The target is a bacterial transcriptional regulator of the AraC family. Its site is a largely hydrophobic surface formed by helices and bordered by loops and charged residues.

Target sequence: MSCYSADSHAARIARVLLDELAEMPRERFNLPISDHPKIRAIADALAARPSDRSTLSDWAKRVAMSDRSLARLLVRETGLTFGRWRQQLHLVVALRDLASGEAVQNVAAELGYDSVNAFITMFKKAVGSTPAQYFVRRNAPTR

Starting design, a three-helix minibinder of 65 residues: FADMLFDMAMKTLLKTKDPNAIKILSDAAAEVLQQYQEAGEEENFKKLSAMYKKKIDAVKKKLSQ

Structure prediction before any mutation:
Amino acid sequence: MSCYSADSHAARIARVLLDELAEMPRERFNLPISDHPKIRAIADALAARPSDRSTLSDWAKRVAMSDRSLARLLVRETGLTFGRWRQQLHLVVALRDLASGEAVQNVAAELGYDSVNAFITMFKKAVGSTPAQYFVRRNAPTR
Amino acid sequence: FADMLFDMAMKTLLKTKDPNAIKILSDAAAEVLQQYQEAGEEENFKKLSAMYKKKIDAVKKKLSQ
Repeated sequence: MSCYSADSHAARIARVLLDELAEMPRERFNLPISDHPKIRAIADALAARPSDRSTLSDWAKRVAMSDRSLARLLVRETGLTFGRWRQQLHLVVALRDLASGEAVQNVAAELGYDSVNAFITMFKKAVGSTPAQYFVRRNAPTR
Repeated sequence: FADMLFDMAMKTLLKTKDPNAIKILSDAAAEVLQQYQEAGEEENFKKLSAMYKKKIDAVKKKLSQ
């Protein structure tokens, strides 16, 4: 155990997110790295309200772009279509909220999943383990 | 995906102005960059190094407010 065993709640959440980053295969870092302000603004808004059902067109209006221009920008900056990019944002939000101690059922509802099983299936496909298995492994004291 | 994880960690730490924010973010960035350096992925190392420095500098600025 490290010498600052009294990590804040925020620090514990951040460490879960950053441990996932550190364990990510380098092949996944081939996705374009983006700090484009319009992409970041959409990501921030979606992270704040993950169940937001705004379409690509709705977001394009909010950032003063045509639908086509935003779609192209997203692919250029992230390598992903809007739908896939939104799913990755949902995964990051899920990791944050699960790390904060939220129940799996509540996280599924916040992301707009119709059922807890649908959320668990998405999470396992994306991460390789269920939410329960993931956090048992992450809570092991070997690190 | 990687930039999303780092950005969410940044936001989480900034929300409470965690006193360890810079250390936590810097240590994580260094761990990732070391993997790229050891693998010899020069172009990705340079891109990520610049990106992480920019993000951490922005956090330092916000914490000083």

Binder helix 1 lies along target residues A10 to M24 and W85 to R96. Helix 2 meets target L18, A22 and F29, and helix 3 reaches the target loop at I33 and D35. All structures and outcomes here are computed, not measured. Every swap is in the binder and is made on the best design so far, which changes only where stated.

## Mutant 1: E31V

If E31V is tested, it should come out level with the starting design. The helix 2 glutamate rests against target A22, whereas valine only grazes it, suggesting that this contact contributes little.

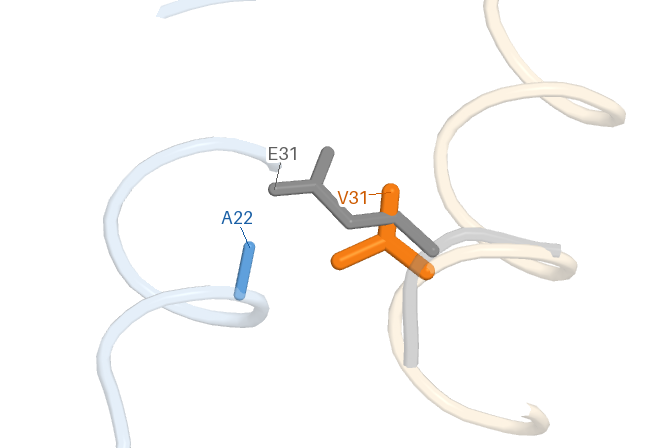
E31V beside target A22, with the old side chain gray, the new one orange and the target blue. Here and below, any dashes link polar atoms that lie close in one sampled model; the text follows the consensus of the predictions, so the two can differ.

## Mutant 2: A2I

A2I is likely a setback. Alanine, at the start of helix 1, fits against target M24 and F29; with isoleucine, the binder cannot be placed reliably. A bulky, β-branched side chain may fit poorly here.

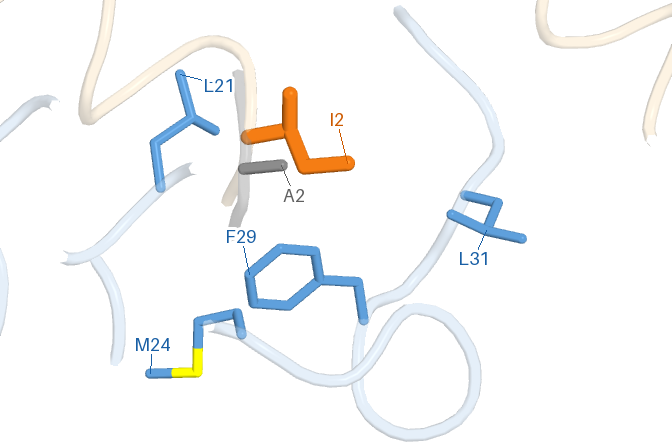
A2I with target L21, M24, F29 and L31.

## Mutant 3: A9M

The predicted consequence of A9M for complex formation is a large loss. The helix 1 alanine nestles among target A14, L17 and L18. Methionine leaves the binding mode uncertain, probably because it has no room.

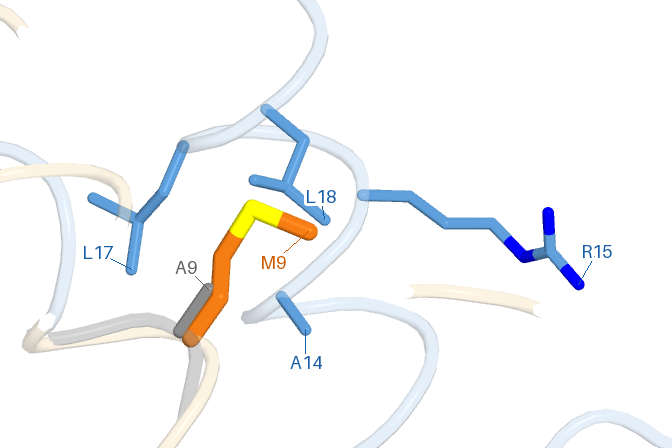
A9M laid onto the earlier pose, with target A14, R15, L17 and L18.

## Mutant 4: F1M

With F1M in place, the binder is predicted to far outperform the starting design, and the swap is carried forward. Both N-terminal side chains contact target M24, Q88, L91 and V92, so flexible methionine may simply fit better than a rigid ring. Elsewhere, binder D7 gains a salt bridge to target R40, and binder T16 eases off target A10.

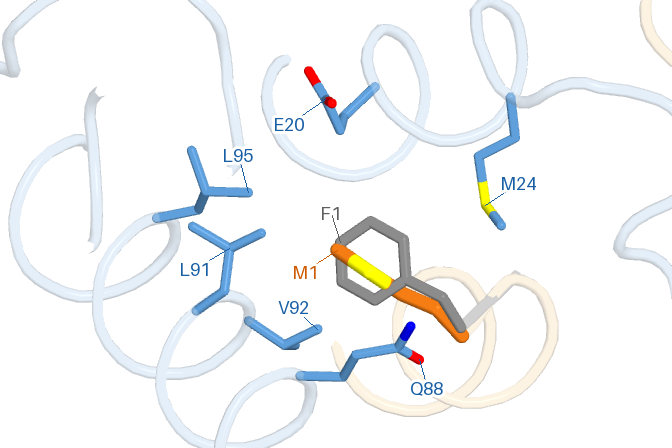
F1M with target M24, Q88, L91 and V92.

## Mutant 5: Q35F

Modelled binding after Q35F deteriorates sharply. The helix 2 glutamine hydrogen-bonds to the backbone of target A22. Phenylalanine is bulkier and cannot make that bond, which may explain why no dependable complex emerges.

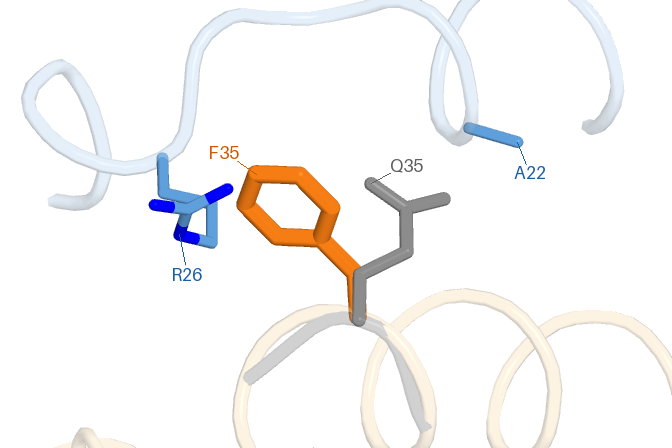
Q35F laid onto the earlier pose, with target A22 and R26.

## Mutant 6: A2L+M4K

If A2L+M4K is tested, it should come out far behind the best design so far. In helix 1, A2 touches target M24, and M4 lies against target W85, Q88, L89 and V92. The mutant's placement is uncertain. Burying a lysine is plausibly costly, but leucine may share the blame.

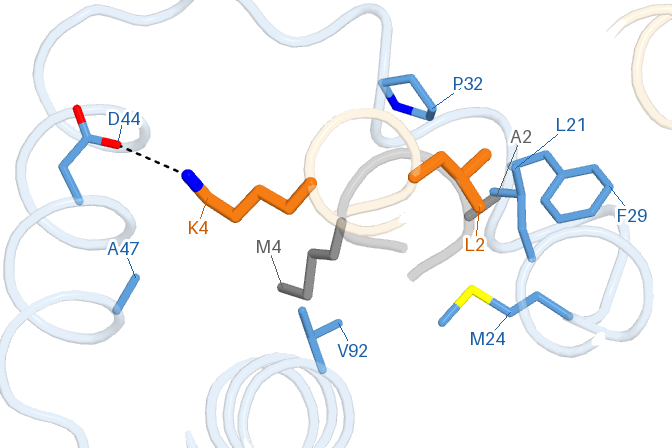
A2L+M4K with target L21, M24, F29, D44 and V92.

## Mutant 7: D3P

D3P is likely a major setback. Aspartate only brushes target S34, and proline makes no lasting contact. So small a change in contacts explains little; proline may instead distort the first turn of helix 1.

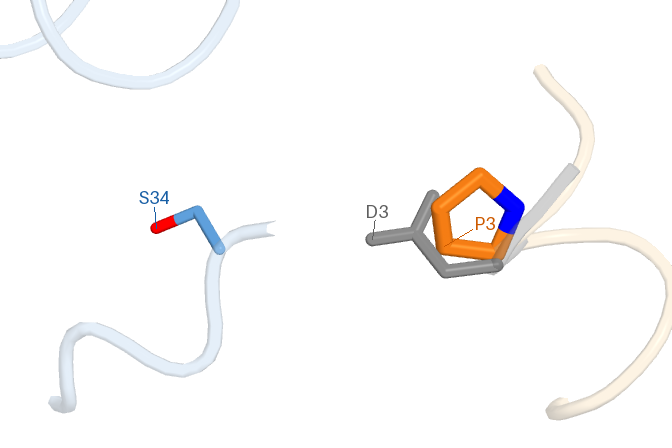
D3P beside target S34.

## Mutant 8: M8L

For M8L, the computed effect on complex formation is a large loss. Methionine reaches from helix 1 to target L17, V92 and R96, while leucine yields no well-defined complex. The shorter, branched side chain may be unable to span both target helices.

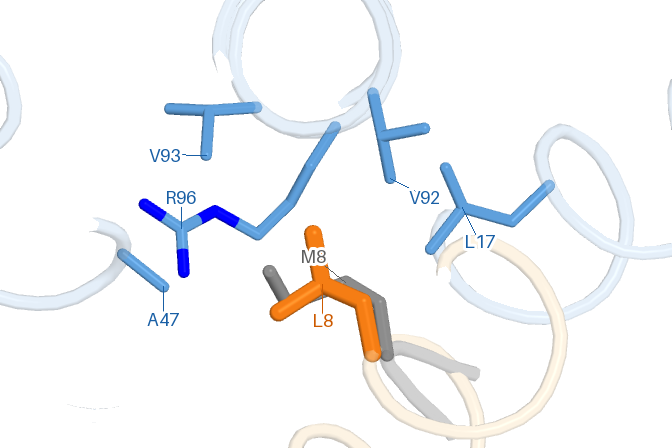
M8L with target L17, V92, V93 and R96.

## Mutant 9: M1Q+M51L

With M1Q+M51L in place, the binder is expected to fall far short of the best design so far. Binder M1 sits against target M24, Q88, L91 and V92, and M51 in helix 3 touches target P32. The mutant has no reliable placement. Polar glutamine may suit the hydrophobic patch poorly, though neither swap is isolated.

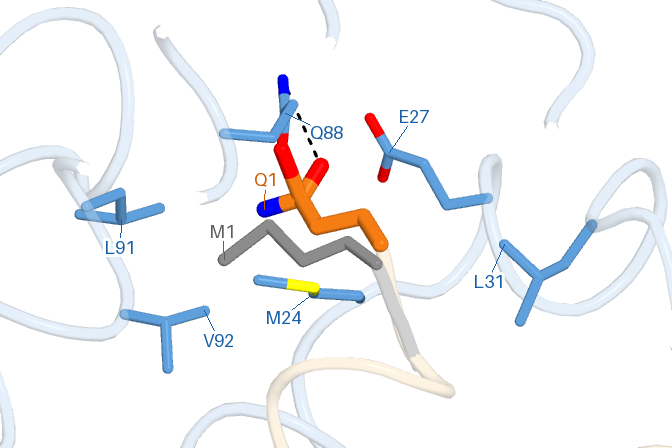
M1Q with target M24, Q88, L91 and V92.

## Mutant 10: A2D

Predicted binding after A2D remains comparable. Aspartate trades contact with target M24 for packing against L21 and a salt bridge to R26. Among other shifts, binder D7 and K11 lose their salt bridges to target R40 and D44, so gains and losses may cancel.

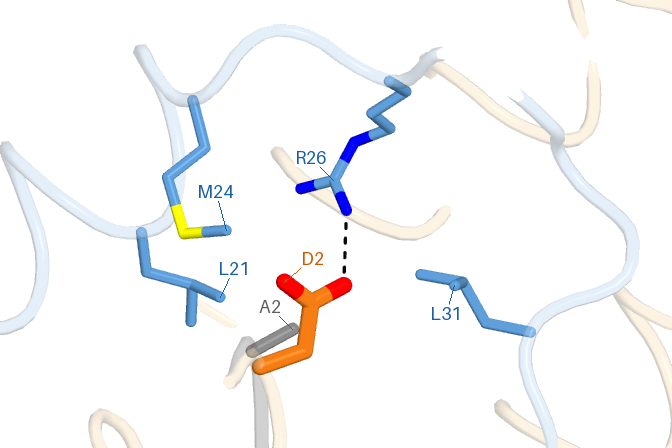
A2D with target L21, M24, R26 and L31.

## Mutant 11: M4A

If M4A is tested, it should finish far behind the best design so far. Alanine removes most of the side chain that meets target W85, Q88, L89 and V92, and the binding mode becomes unclear. This methionine appears to be a hydrophobic anchor.

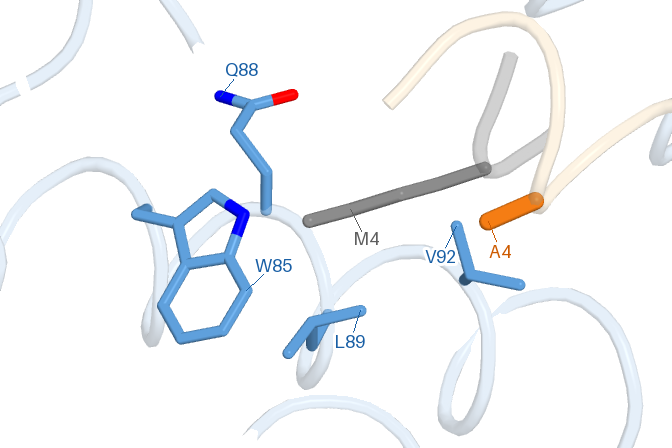
M4A with target W85, Q88, L89 and V92.

## Mutant 12: A28M

A28M is likely a severe setback. The helix 2 alanine lies against target L18, and methionine gives no trustworthy arrangement. As at binder position 9, added bulk probably prevents close approach.

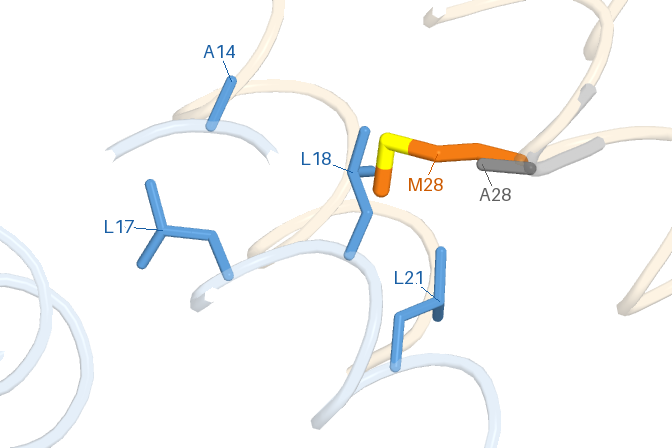
A28M laid onto the earlier pose, with target A14, L17, L18 and L21.

## Mutant 13: N20T+E31Y

The modelled consequence of N20T+E31Y is a large loss. Binder loop position 20 has no stable target contact either way. Tyrosine keeps the contact with target A22 and adds a hydrogen bond to its backbone, but the binder shifts: its F6 leaves target L18 and L21, and its I24 leaves target A11. The lost packing may outweigh the new bond, and either swap could be responsible.

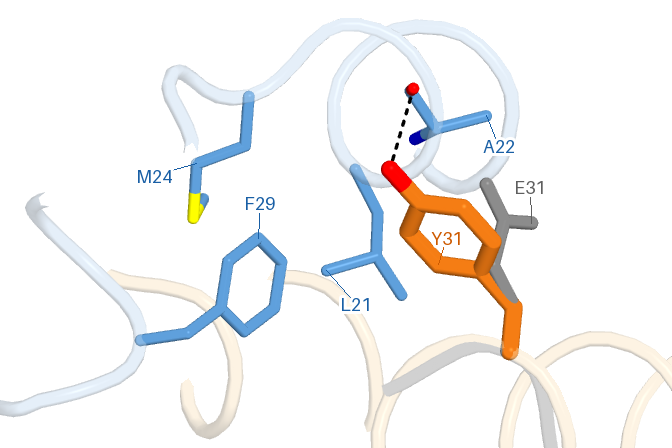
E31Y with target L21, A22, M24 and F29, the old binder laid onto the new pose.

## Mutant 14: D3Q+T16A

With D3Q+T16A in place, the binder is predicted to outperform the best design so far, and both helix 1 swaps are carried forward. Glutamine hydrogen-bonds to the backbone of target S34, which aspartate only skims. Position 16 stays marginal to target A10, and binder L48 loses contact with target F29. The new bond and the removal of a negative charge near target D35 may help, but T16A could also contribute.

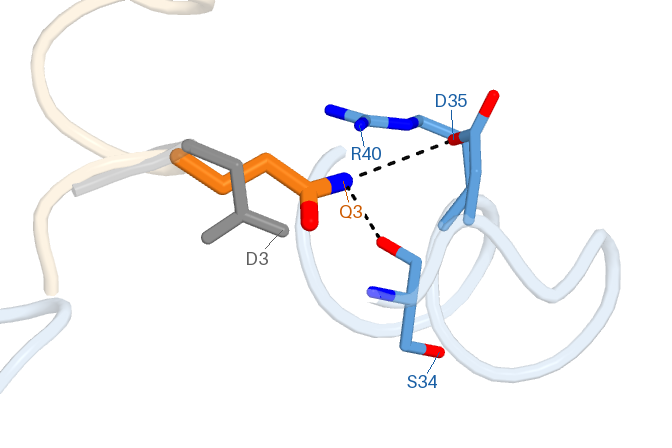
D3Q with target S34, D35 and R40.

## Mutant 15: M10R

Computed binding after M10R improves, and the swap is carried forward. Neither residue at this helix 1 position holds a target contact. Binder Q35 gains a hydrogen bond to target R28, while binder F6 loses target L18. These indirect changes do not clearly explain the gain.

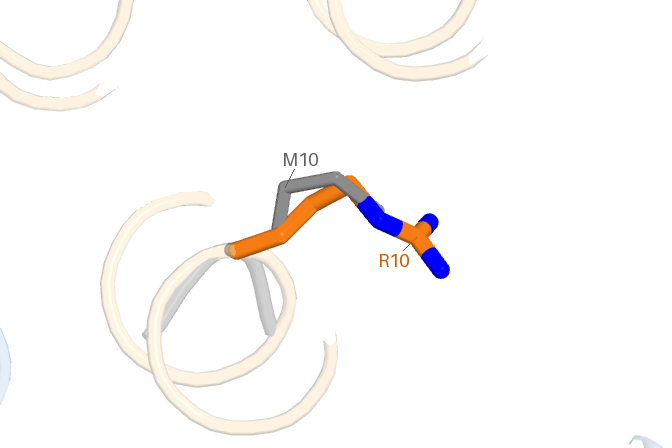
M10R, with no target residue close enough to draw.

## Mutant 16: Q3K

If Q3K is tested, it should come out behind the best design so far. Lysine keeps the bond to the target S34 backbone, but binder R10 and K55 now sit near target R40. Repulsion among positive charges may be the cost.

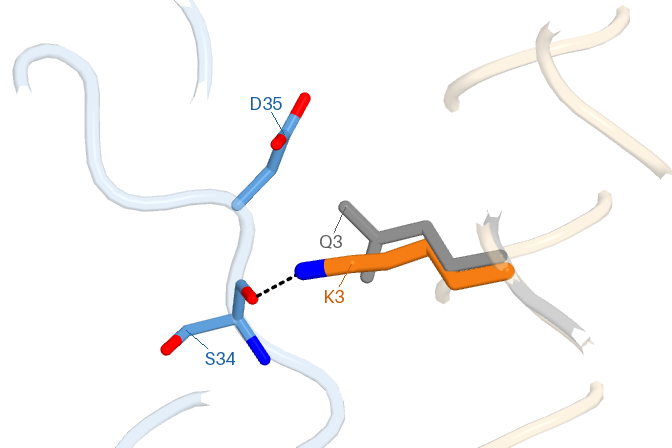
Q3K with target S34 and D35.

## Mutant 17: K55S

K55S is likely a wash. Serine gives up the helix 3 lysine's packing and salt bridge with target D35, while binder Q3 and Q35 pick up contacts with target I33 and F29. The bridge seems dispensable, or its loss is offset.

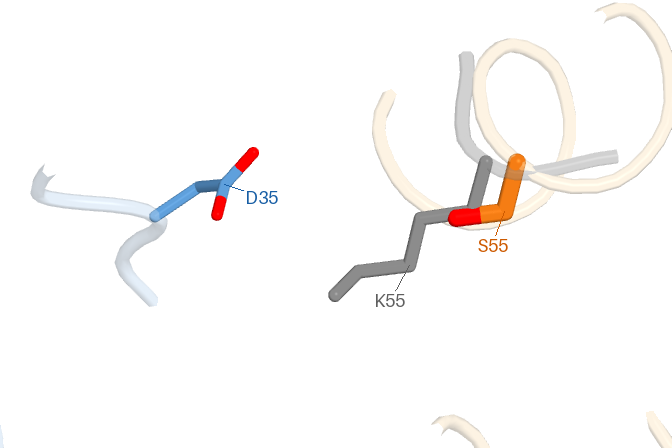
K55S beside target D35.

## Mutant 18: Q3E

For Q3E, the expected effect on complex formation is a large loss. The bond to the target S34 backbone persists, but glutamate returns a negative charge to the vicinity of target D35, which may repel it. Contacts also rearrange elsewhere, with binder Q35 losing its bond to target R28.

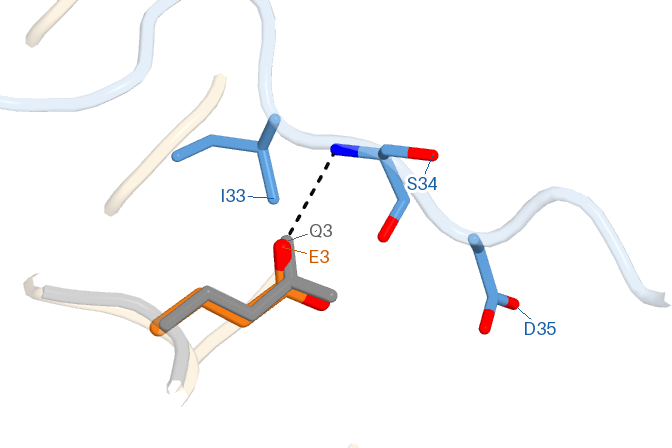
Q3E with target I33, S34 and D35.

## Mutant 19: L48V

With L48V in place, the binder is predicted to underperform the best design so far by a wide margin. Both residues touch target I33, but binder M8 loses target V93, and binder Q35 its bond to target R28. Valine, shorter and less suited to helices, may alter how helix 3 supports the interface.

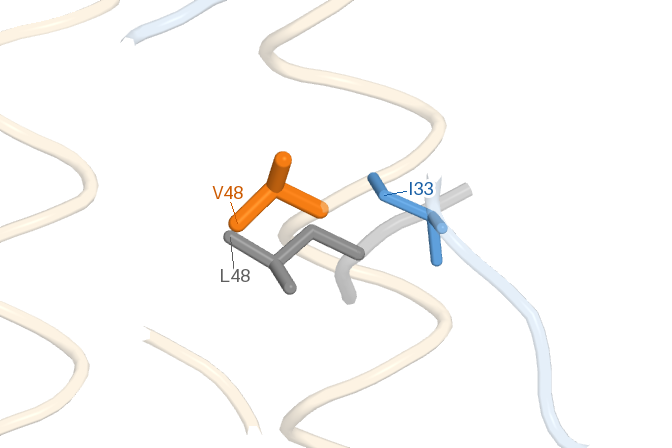
L48V beside target I33.

## Final design and target preferences

The best design overall is mutant 15, which carries F1M+D3Q+M10R+T16A and is predicted to bind far better than the start, with a confidently modelled interface.

Final sequence: MAQMLFDMARKTLLKAKDPNAIKILSDAAAEVLQQYQEAGEEENFKKLSAMYKKKIDAVKKKLSQ

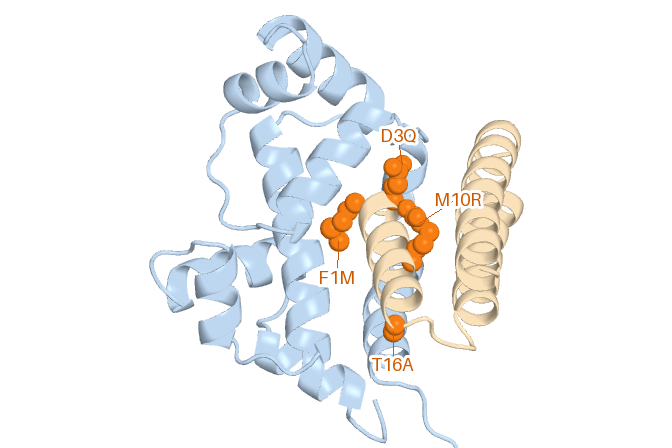
The final complex, with the target pale blue, the binder pale orange and side chains that differ from the start as orange spheres.

The predictions favor a closely fitted hydrophobic face on binder helix 1. Methionines at positions 1, 4 and 8 cover the target helix from W85 to R96, and shape appears to matter, since phenylalanine at 1 and leucine at 8 fare much worse. Alanine is favored at binder positions 9 and 28, beside target L18, and leucine at 48, against target I33.

At the edges, the predictions favor neutral glutamines at binder positions 3 and 35, bonded to the target backbone at S34 and A22. Arginine is preferred to methionine at binder position 10 for unclear reasons, while E31V, A2D and K55S are each tolerated. The changes to avoid are added bulk at 9 or 28, shortened side chains at 4, 8 or 48, isoleucine at 2, proline or a charge at 3, and phenylalanine at 35.